A helical minibinder against a Spo0A homolog

A proline sits in a loop at one side of the target site, its ring offering a small nonpolar surface. Beside the loop runs a helix that mixes a glycine, a valine and leucines with charged side chains. The target is a Stage 0 sporulation protein A (Spo0A) homolog from Bacillota, possibly a single domain of it. Nothing here was measured: every structure and every effect on binding is a prediction.

Target sequence: MSKSILIVDDQKGVRRLLEELFRKEGFSVIAAVDGLEAIKKNIESNPDLILMDMKMPNMNGLEASEQILTNDKEKLIVMMTAYGEMEIVKEALEIGVKKCITKPFDIMELKDMVENLLVS

Starting binder, 91 residues: SEEERKAQVKETKKKFKEAKKEFDELMAKIRKKLAGKGDKELESKVDIYQEFVAVQARRFAAAEGNVKIMKSLLGYLRYAVEILKSILAAL

Predicted structure:
């Protein structure tokens, strides 16, 4: 039985790298390129965890996370933020985002964080 | 300390240069094996990693002095090297 992860990032390289990482670890992986697509795919696939980039065109990660959490308070969302976005991190945690990690991130740290969240 | 930071910058630059050389060598081997085969899907995948690494190399040069960012970008490059190794092994 594999857990599923929705990866949301508009940057093709980051998205592909994370897909490869988590597929190699045995996860089922779904991808989205912005917050609007993330909301749609969350409804369609009900992933166990969402990796949500903050800065994206159309709808940003905070906006998308807020809408998702309004409808599913228990959804596990990990937000990927840029350096210097501490106010956004505080707001994300207040709305129910589980964790934030700063880009560029330590890949093994992210992998361990996601795995730990999904086993508890 | 500033001395410790400068030593870490120098070491990280050396490791990045080594990993970038390995990436470029793997890319050349993969491109040679793909030549003439018409595998557009794999060529597209390889193109994405090539552009990804080019971006990270530019970011690495721009981040001189910020050891945490430099080490994270080195990690990105090293993982891209591992992806290319897997691609090459399957060819």
């Amino acid at each position: 039985m594999s857990k599923s992860i929705l990866i949301v990032d508009d940057q093709k390289g980051v998205r592909r790298l994370l897909e490869e990482l988590f597929r190699k670890e045995g996860f089922s992986v779904i991808a989205a390129v912005d917050g609007l697509e993330a909301i749609k795919k969350n409804i369609e696939s009900n992933p166990d965890l969402i990796l949500m980039d903050m800065k994206m065109p159309n709808m940003n990660g905070l906006e998308a996370s807020e809408q998702i959490l309004t409808n599913d308070k228990e959804k596990l969302i990990v937000m990927m933020t840029a350096y210097g976005e501490m106010e956004i991190v505080k707001e994300a945690l207040e709305i129910g985002v589980k964790k934030c990690i700063t880009k560029p991130f330590d890949i093994m740290e992210l992998k361990d964080m996601v795995e730990n969240l999904l086993v508890s | 300390s500033e001395e410790e930071r400068k030593a870490q910058v120098k070491e990280t630059k050396k490791k990045f240069k080594e990993a970038k050389k390995e990436f470029d060598e793997l890319m050349a081997k993969i491109r040679k094996k793909l030549a003439g085969k018409g595998d557009k899907e794999l060529e597209s995948k390889v193109d994405i990693y090539q552009e990804f690494v080019a971006v990270q190399a530019r970011r690495f040069a721009a981040a001189e002095g910020n050891v945490k960012i430099m080490k994270s970008l080195l990690g990105y490059l090293r993982y891209a090297v591992e992806i290319l190794k897997s691609i090459l092994a399957a060819l």

The binder met the target with two helices. From helix 2, Lys45, Ile48, Tyr49 and Phe52 faced the target helix between Lys12 and Glu20. From helix 3, Ile69, Ser72, Leu73 and Tyr76 gathered around the target's Pro104, while Tyr79 and Ile83 reached back to the target helix. Each step below was compared with the working design, the best one up to that point.

Swapping in R59N gave a stronger predicted binder. Neither arginine nor asparagine at this helix 2 position kept steady contact with the target, so the contacts did not explain the gain. Asn59 was carried forward.

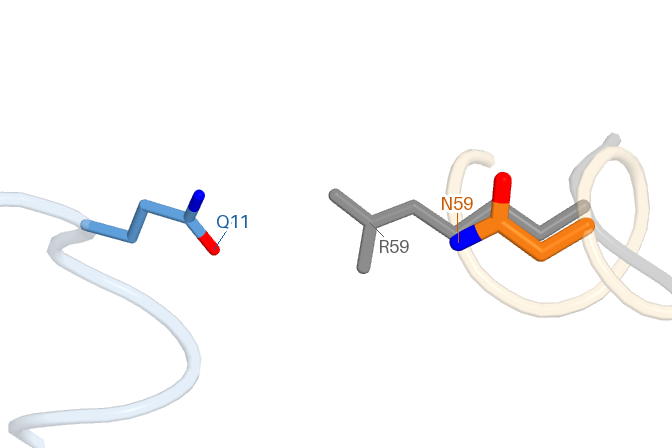
R59N near the target's Gln11, with the old side chain in gray, the new one in orange and target residues in blue. Only one of the repeated predictions is pictured each time, with dashes for its possible hydrogen bonds; only those that persist from model to model count as bonds in the text.

Against the working design, the I83A variant was predicted to bind more weakly. Ile83 in helix 3 had rested against the target's Glu20, which alanine only grazed. The binder's Lys45 and Tyr49 gained polar contacts with Glu20, but Ile48 lost the target's Arg16. The shorter side chain probably left too little covered, and isoleucine stayed.

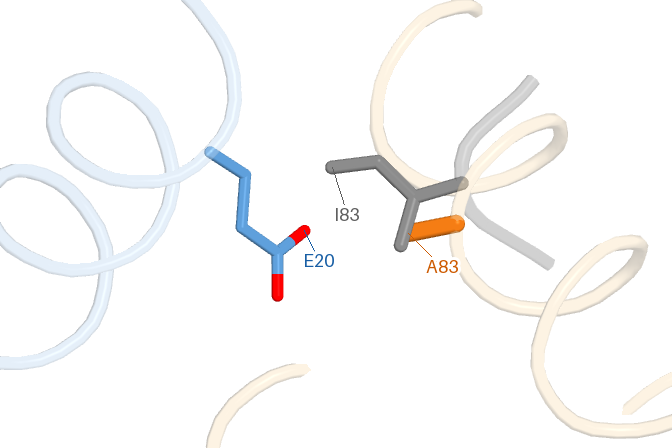
I83A beside the target's Glu20.

Once F52M and Y76F were introduced, predicted binding became far weaker. The binder's Phe52 had covered the target's Gly13, Val14 and Leu17, while Tyr76 had lain against Pro104, Phe105 and Ile107 and hydrogen-bonded to the Phe105 backbone. The variant lacked one aromatic ring and one hydroxyl, and could not be placed reliably on the target. Either loss might have mattered, and both substitutions were dropped.

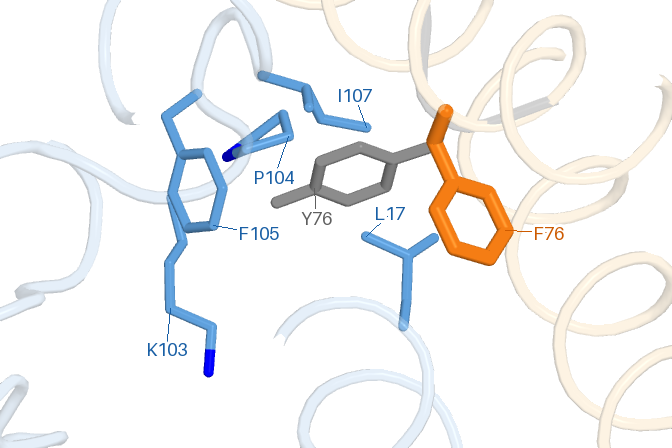
Y76F overlaid on the earlier pose, with the target's Leu17, Lys103, Pro104, Phe105 and Ile107.

For Y79F with I83K, the computed verdict was strongly unfavorable. The binder's Tyr79 had touched a nonpolar patch formed by the target's Leu17, Leu21 and Ile107. Phenylalanine might seem suited to that patch, and lysine at 83 to the target's Glu20, but no dependable complex emerged to show which change hurt. Neither was kept.

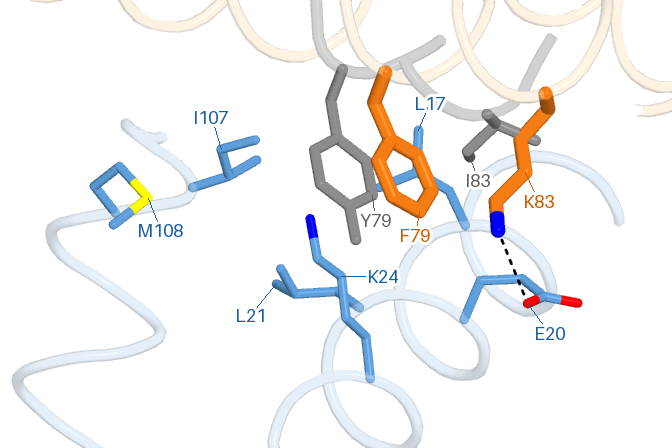
Y79F and I83K with the target's Leu17, Glu20, Leu21, Lys24, Ile107 and Met108.

With L73Y swapped in, the binder ended up weaker in the prediction. Leucine and tyrosine at this helix 3 position both touched only the target's Pro104. The larger ring found no new partner and may have fitted the proline less comfortably, so leucine remained.

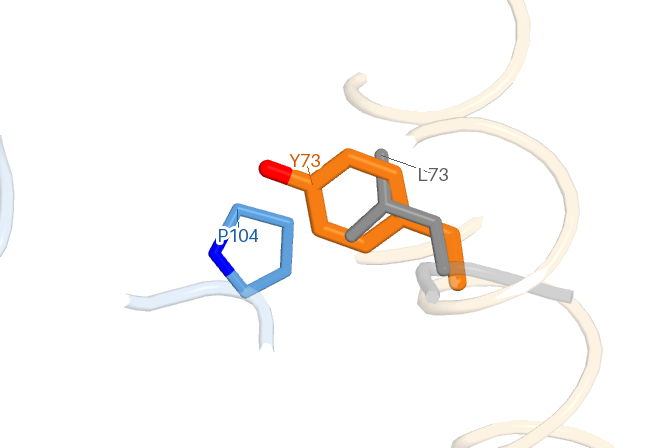
L73Y next to the target's Pro104.

Compared with the working design, the variant carrying I48L and L73A was expected to bind far more weakly. The binder's Ile48 had leaned on the target's Lys12 and Arg16, whose long stems offer nonpolar surface. Reshaping it while trimming Leu73 beside Pro104 altered both sides of the interface, and the binder's position became uncertain. The pair was discarded.

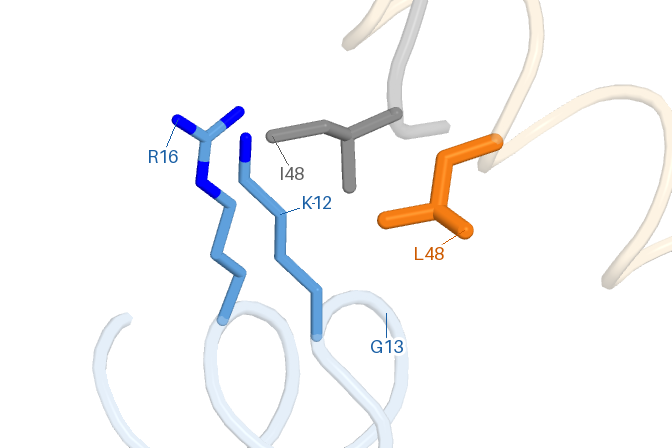
I48L with the target's Lys12, Gly13 and Arg16.

Introducing Y79H made for a weaker predicted binder. Histidine still touched the target's Leu17 and Leu21 and added a hydrogen bond to the Leu17 backbone, but it lost Ile107. A more polar ring was probably a poor trade on this greasy patch, and it was not adopted.

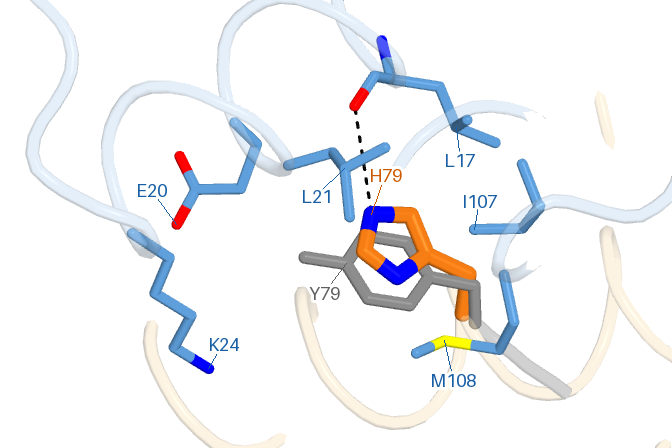
Y79H among the target's Leu17, Glu20, Leu21, Lys24, Ile107 and Met108.

Looking at F52L, the predicted effect on binding was unfavorable. Leucine kept the target's Gly13 and Leu17 but no longer reached Val14. Glycine has no side chain and leaves a shallow hollow on a helix, which a broad, flat ring plausibly covers better. Phe52 stayed.

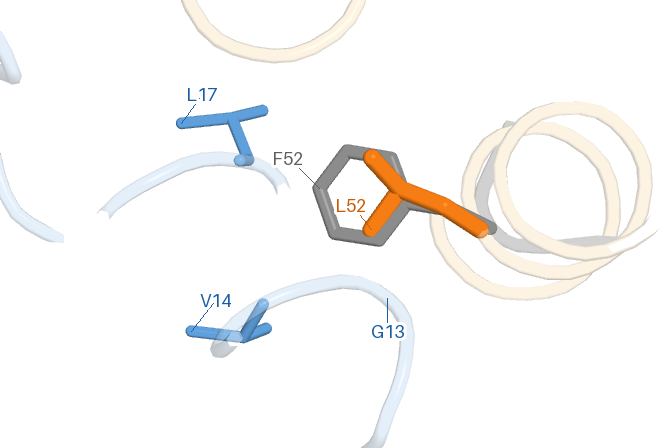
F52L facing the target's Gly13, Val14 and Leu17.

Swapping in Y49L and Y79R left the binder far weaker by prediction. The binder's Tyr49 had lain along the target's Arg16, a common pairing for an aromatic ring. This variant removed that ring and also brought a charge to the nonpolar patch opposite position 79. With no trustworthy model of the complex, the two effects could not be separated, and both substitutions were set aside.

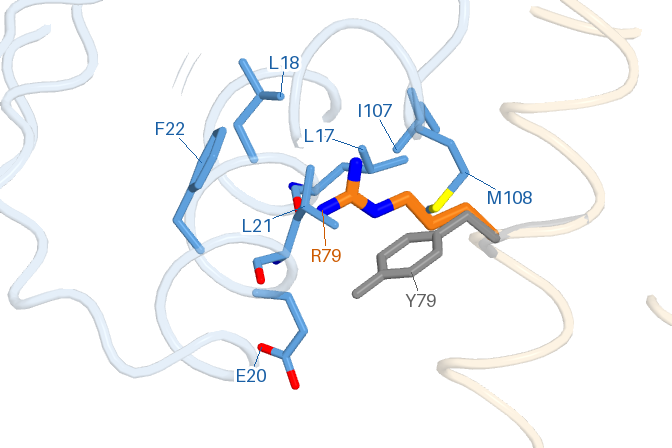
Y79R overlaid on the earlier pose, with the target's Leu17, Leu18, Glu20, Leu21, Phe22, Ile107 and Met108.

Next to the working design, the K45F and Y79H variant had much weaker predicted binding. The binder's Lys45 had only brushed the target's Arg16 and Glu20 in the working design, and phenylalanine offered no charge to pair with the glutamate. His79 had already cost something alone, so the steeper drop suggested that Phe45 added to it. No clear binding arrangement emerged, and neither was retained.

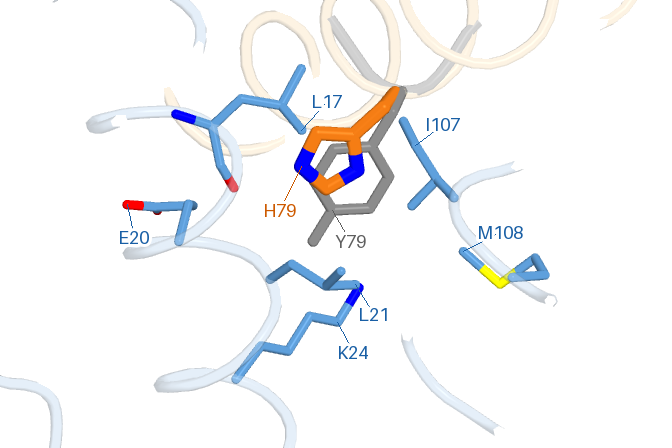
Y79H overlaid on the earlier pose, with the target's Leu17, Glu20, Leu21, Lys24, Ile107 and Met108.

Once F52M was introduced alone, the binder became far weaker in the prediction. It could no longer be positioned with confidence, so flexible methionine apparently could not replace the rigid ring over the target's Gly13, Val14 and Leu17. Phe52 stayed. This substitution was enough to account for the earlier drop with Y76F, leaving the worth of the Tyr76 hydroxyl unresolved.

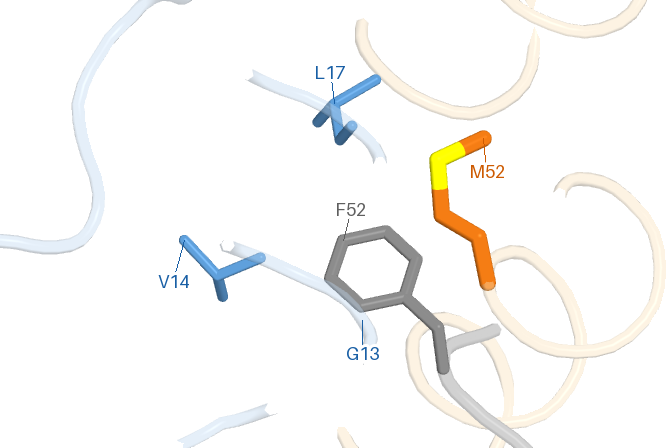
F52M facing the target's Gly13, Val14 and Leu17.

For F52N with S72L, the modelled verdict on binding was heavily unfavorable. Asparagine put a small polar group where the ring had been, and leucine added bulk where the binder's Ser72 had nestled against the target's Pro104 and Phe105. Either could have disrupted the fit, but the complex was too uncertain to tell. Both were dropped.

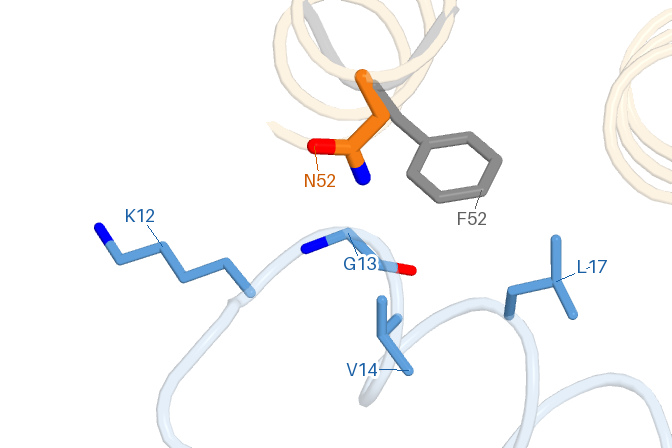
F52N overlaid on the earlier pose, with the target's Lys12, Gly13, Val14 and Leu17.

With A7K and Y79K swapped in, the binder came out far weaker in the calculation. Ala7 in helix 1 had made no steady target contact, so a charge facing the target's Leu17, Leu21 and Ile107 was the likelier cause, though it was not tested alone. The variant had no convincing placement and was discarded.

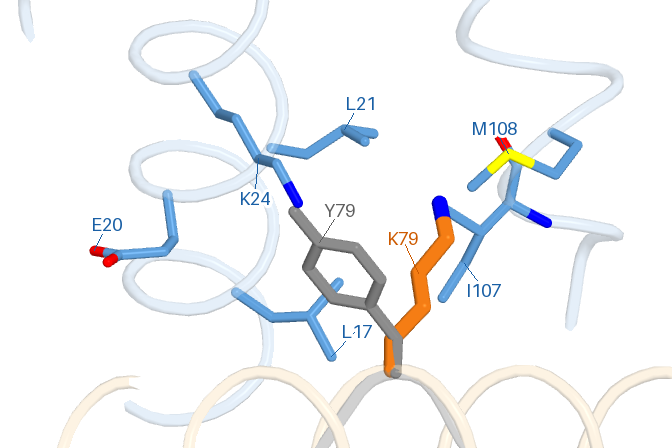
Y79K overlaid on the earlier pose, with the target's Leu17, Glu20, Leu21, Lys24, Ile107 and Met108.

Against the working design, the S72A and Y79V variant was predicted to bind more tightly. Ala72 gave up serine's hydrogen bond to the target's Pro104 backbone but still touched Pro104 and Phe105. Val79 lost Leu21 in this model while keeping Leu17 and, unlike histidine, Ile107. Compact nonpolar side chains may have let helix 3 sit more comfortably, though neither could be credited alone. Both were carried forward.

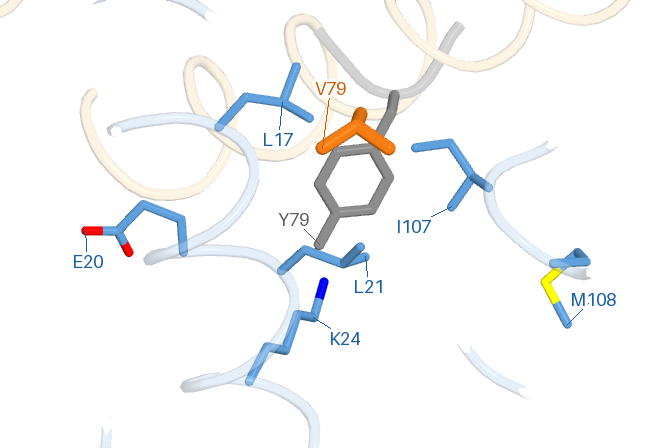
Y79V among the target's Leu17, Glu20, Leu21, Lys24, Ile107 and Met108.

Once A72L and Y76L were introduced, expected binding fell sharply. Leu72 touched the target's Pro104 and Asp106 but lost Phe105. Leu76 kept Phe105 and Ile107 but lost Pro104 and the backbone hydrogen bond. The fit around the loop probably suffered, despite new contacts from the binder's Tyr49 and Ile83 to the target helix. Ala72 and Tyr76 remained.

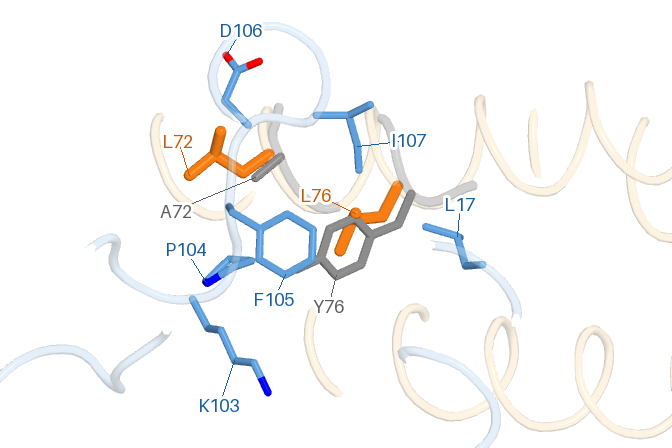
Y76L and A72L with the target's Leu17, Lys103, Pro104, Phe105, Asp106 and Ile107.

Looking at K45R with S86D, the predicted binding verdict was favorable. Where Lys45 had only skimmed the target's Glu20, Arg45 formed a salt bridge with it and lay against Arg16 despite their like charges. Asp86 in helix 3 paired with the target's Lys24, where serine had made no steady contact. The binder's Tyr49 also gained contact with Leu17 and hydrogen bonds to Glu20 and the Arg16 backbone. This polar network plausibly explained the joint gain, and both substitutions were kept.

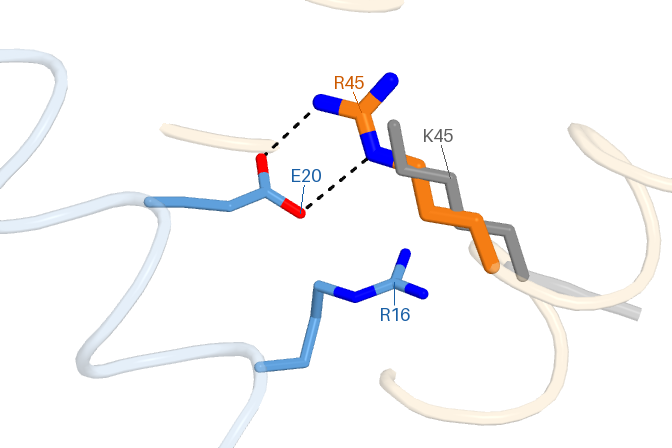
K45R beside the target's Arg16 and Glu20.

Swapping in I48F and I69D produced a far weaker predicted binder. Phe48 spread from the target's Lys12 onto Gly13 and Arg16, while neighboring Tyr49 lost its contacts with Arg16 and Leu17, which suggested crowding. Asp69 still touched the target's Pro104, but set a charge against its nonpolar ring. Either could have been costly, and neither was kept.

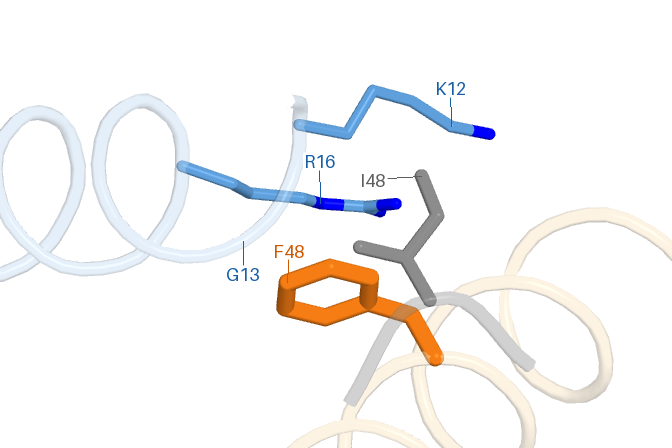
I48F with the target's Lys12, Gly13 and Arg16.

The best design overall carried K45R, R59N, S72A, Y79V and S86D. It was predicted to bind far better than the start, with a confidently modelled interface in which Val79 also reached the target's Leu21.

Final binder: SEEERKAQVKETKKKFKEAKKEFDELMAKIRKKLAGKGDKELESRVDIYQEFVAVQARNFAAAEGNVKIMKALLGYLRVAVEILKDILAAL

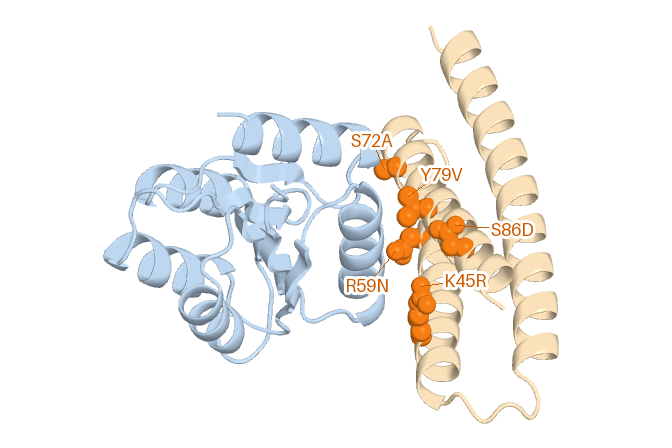
The whole final complex, with the target in pale blue, the binder in pale orange and side chains that differ from the start as orange spheres.

For this target, the predictions favor a nonpolar center with complementary charges at its edge. The clearest preference is for the binder's Phe52 over the target's Gly13, Val14 and Leu17. Around the Pro104 loop, they favor Ile69, Leu73, a small residue at 72 and Tyr76 with its backbone hydrogen bond, though only position 73 was tested alone. Position 79 appears to want a nonpolar side chain that reaches the target's Leu17 and Ile107, and valine served in combination with Ala72.

Along the target helix, the favored arrangement has the binder's Ile48 on Lys12, Tyr49 on Arg16 and Glu20, and Ile83 covering Glu20, with Arg45 and Asp86 pairing with Glu20 and Lys24. The predictions argue against leucine or methionine at 52, tyrosine at 73, histidine at 79 and alanine at 83. On the less direct evidence of paired substitutions, they also discourage charges at 69 or 79 and extra bulk at 48 or 72.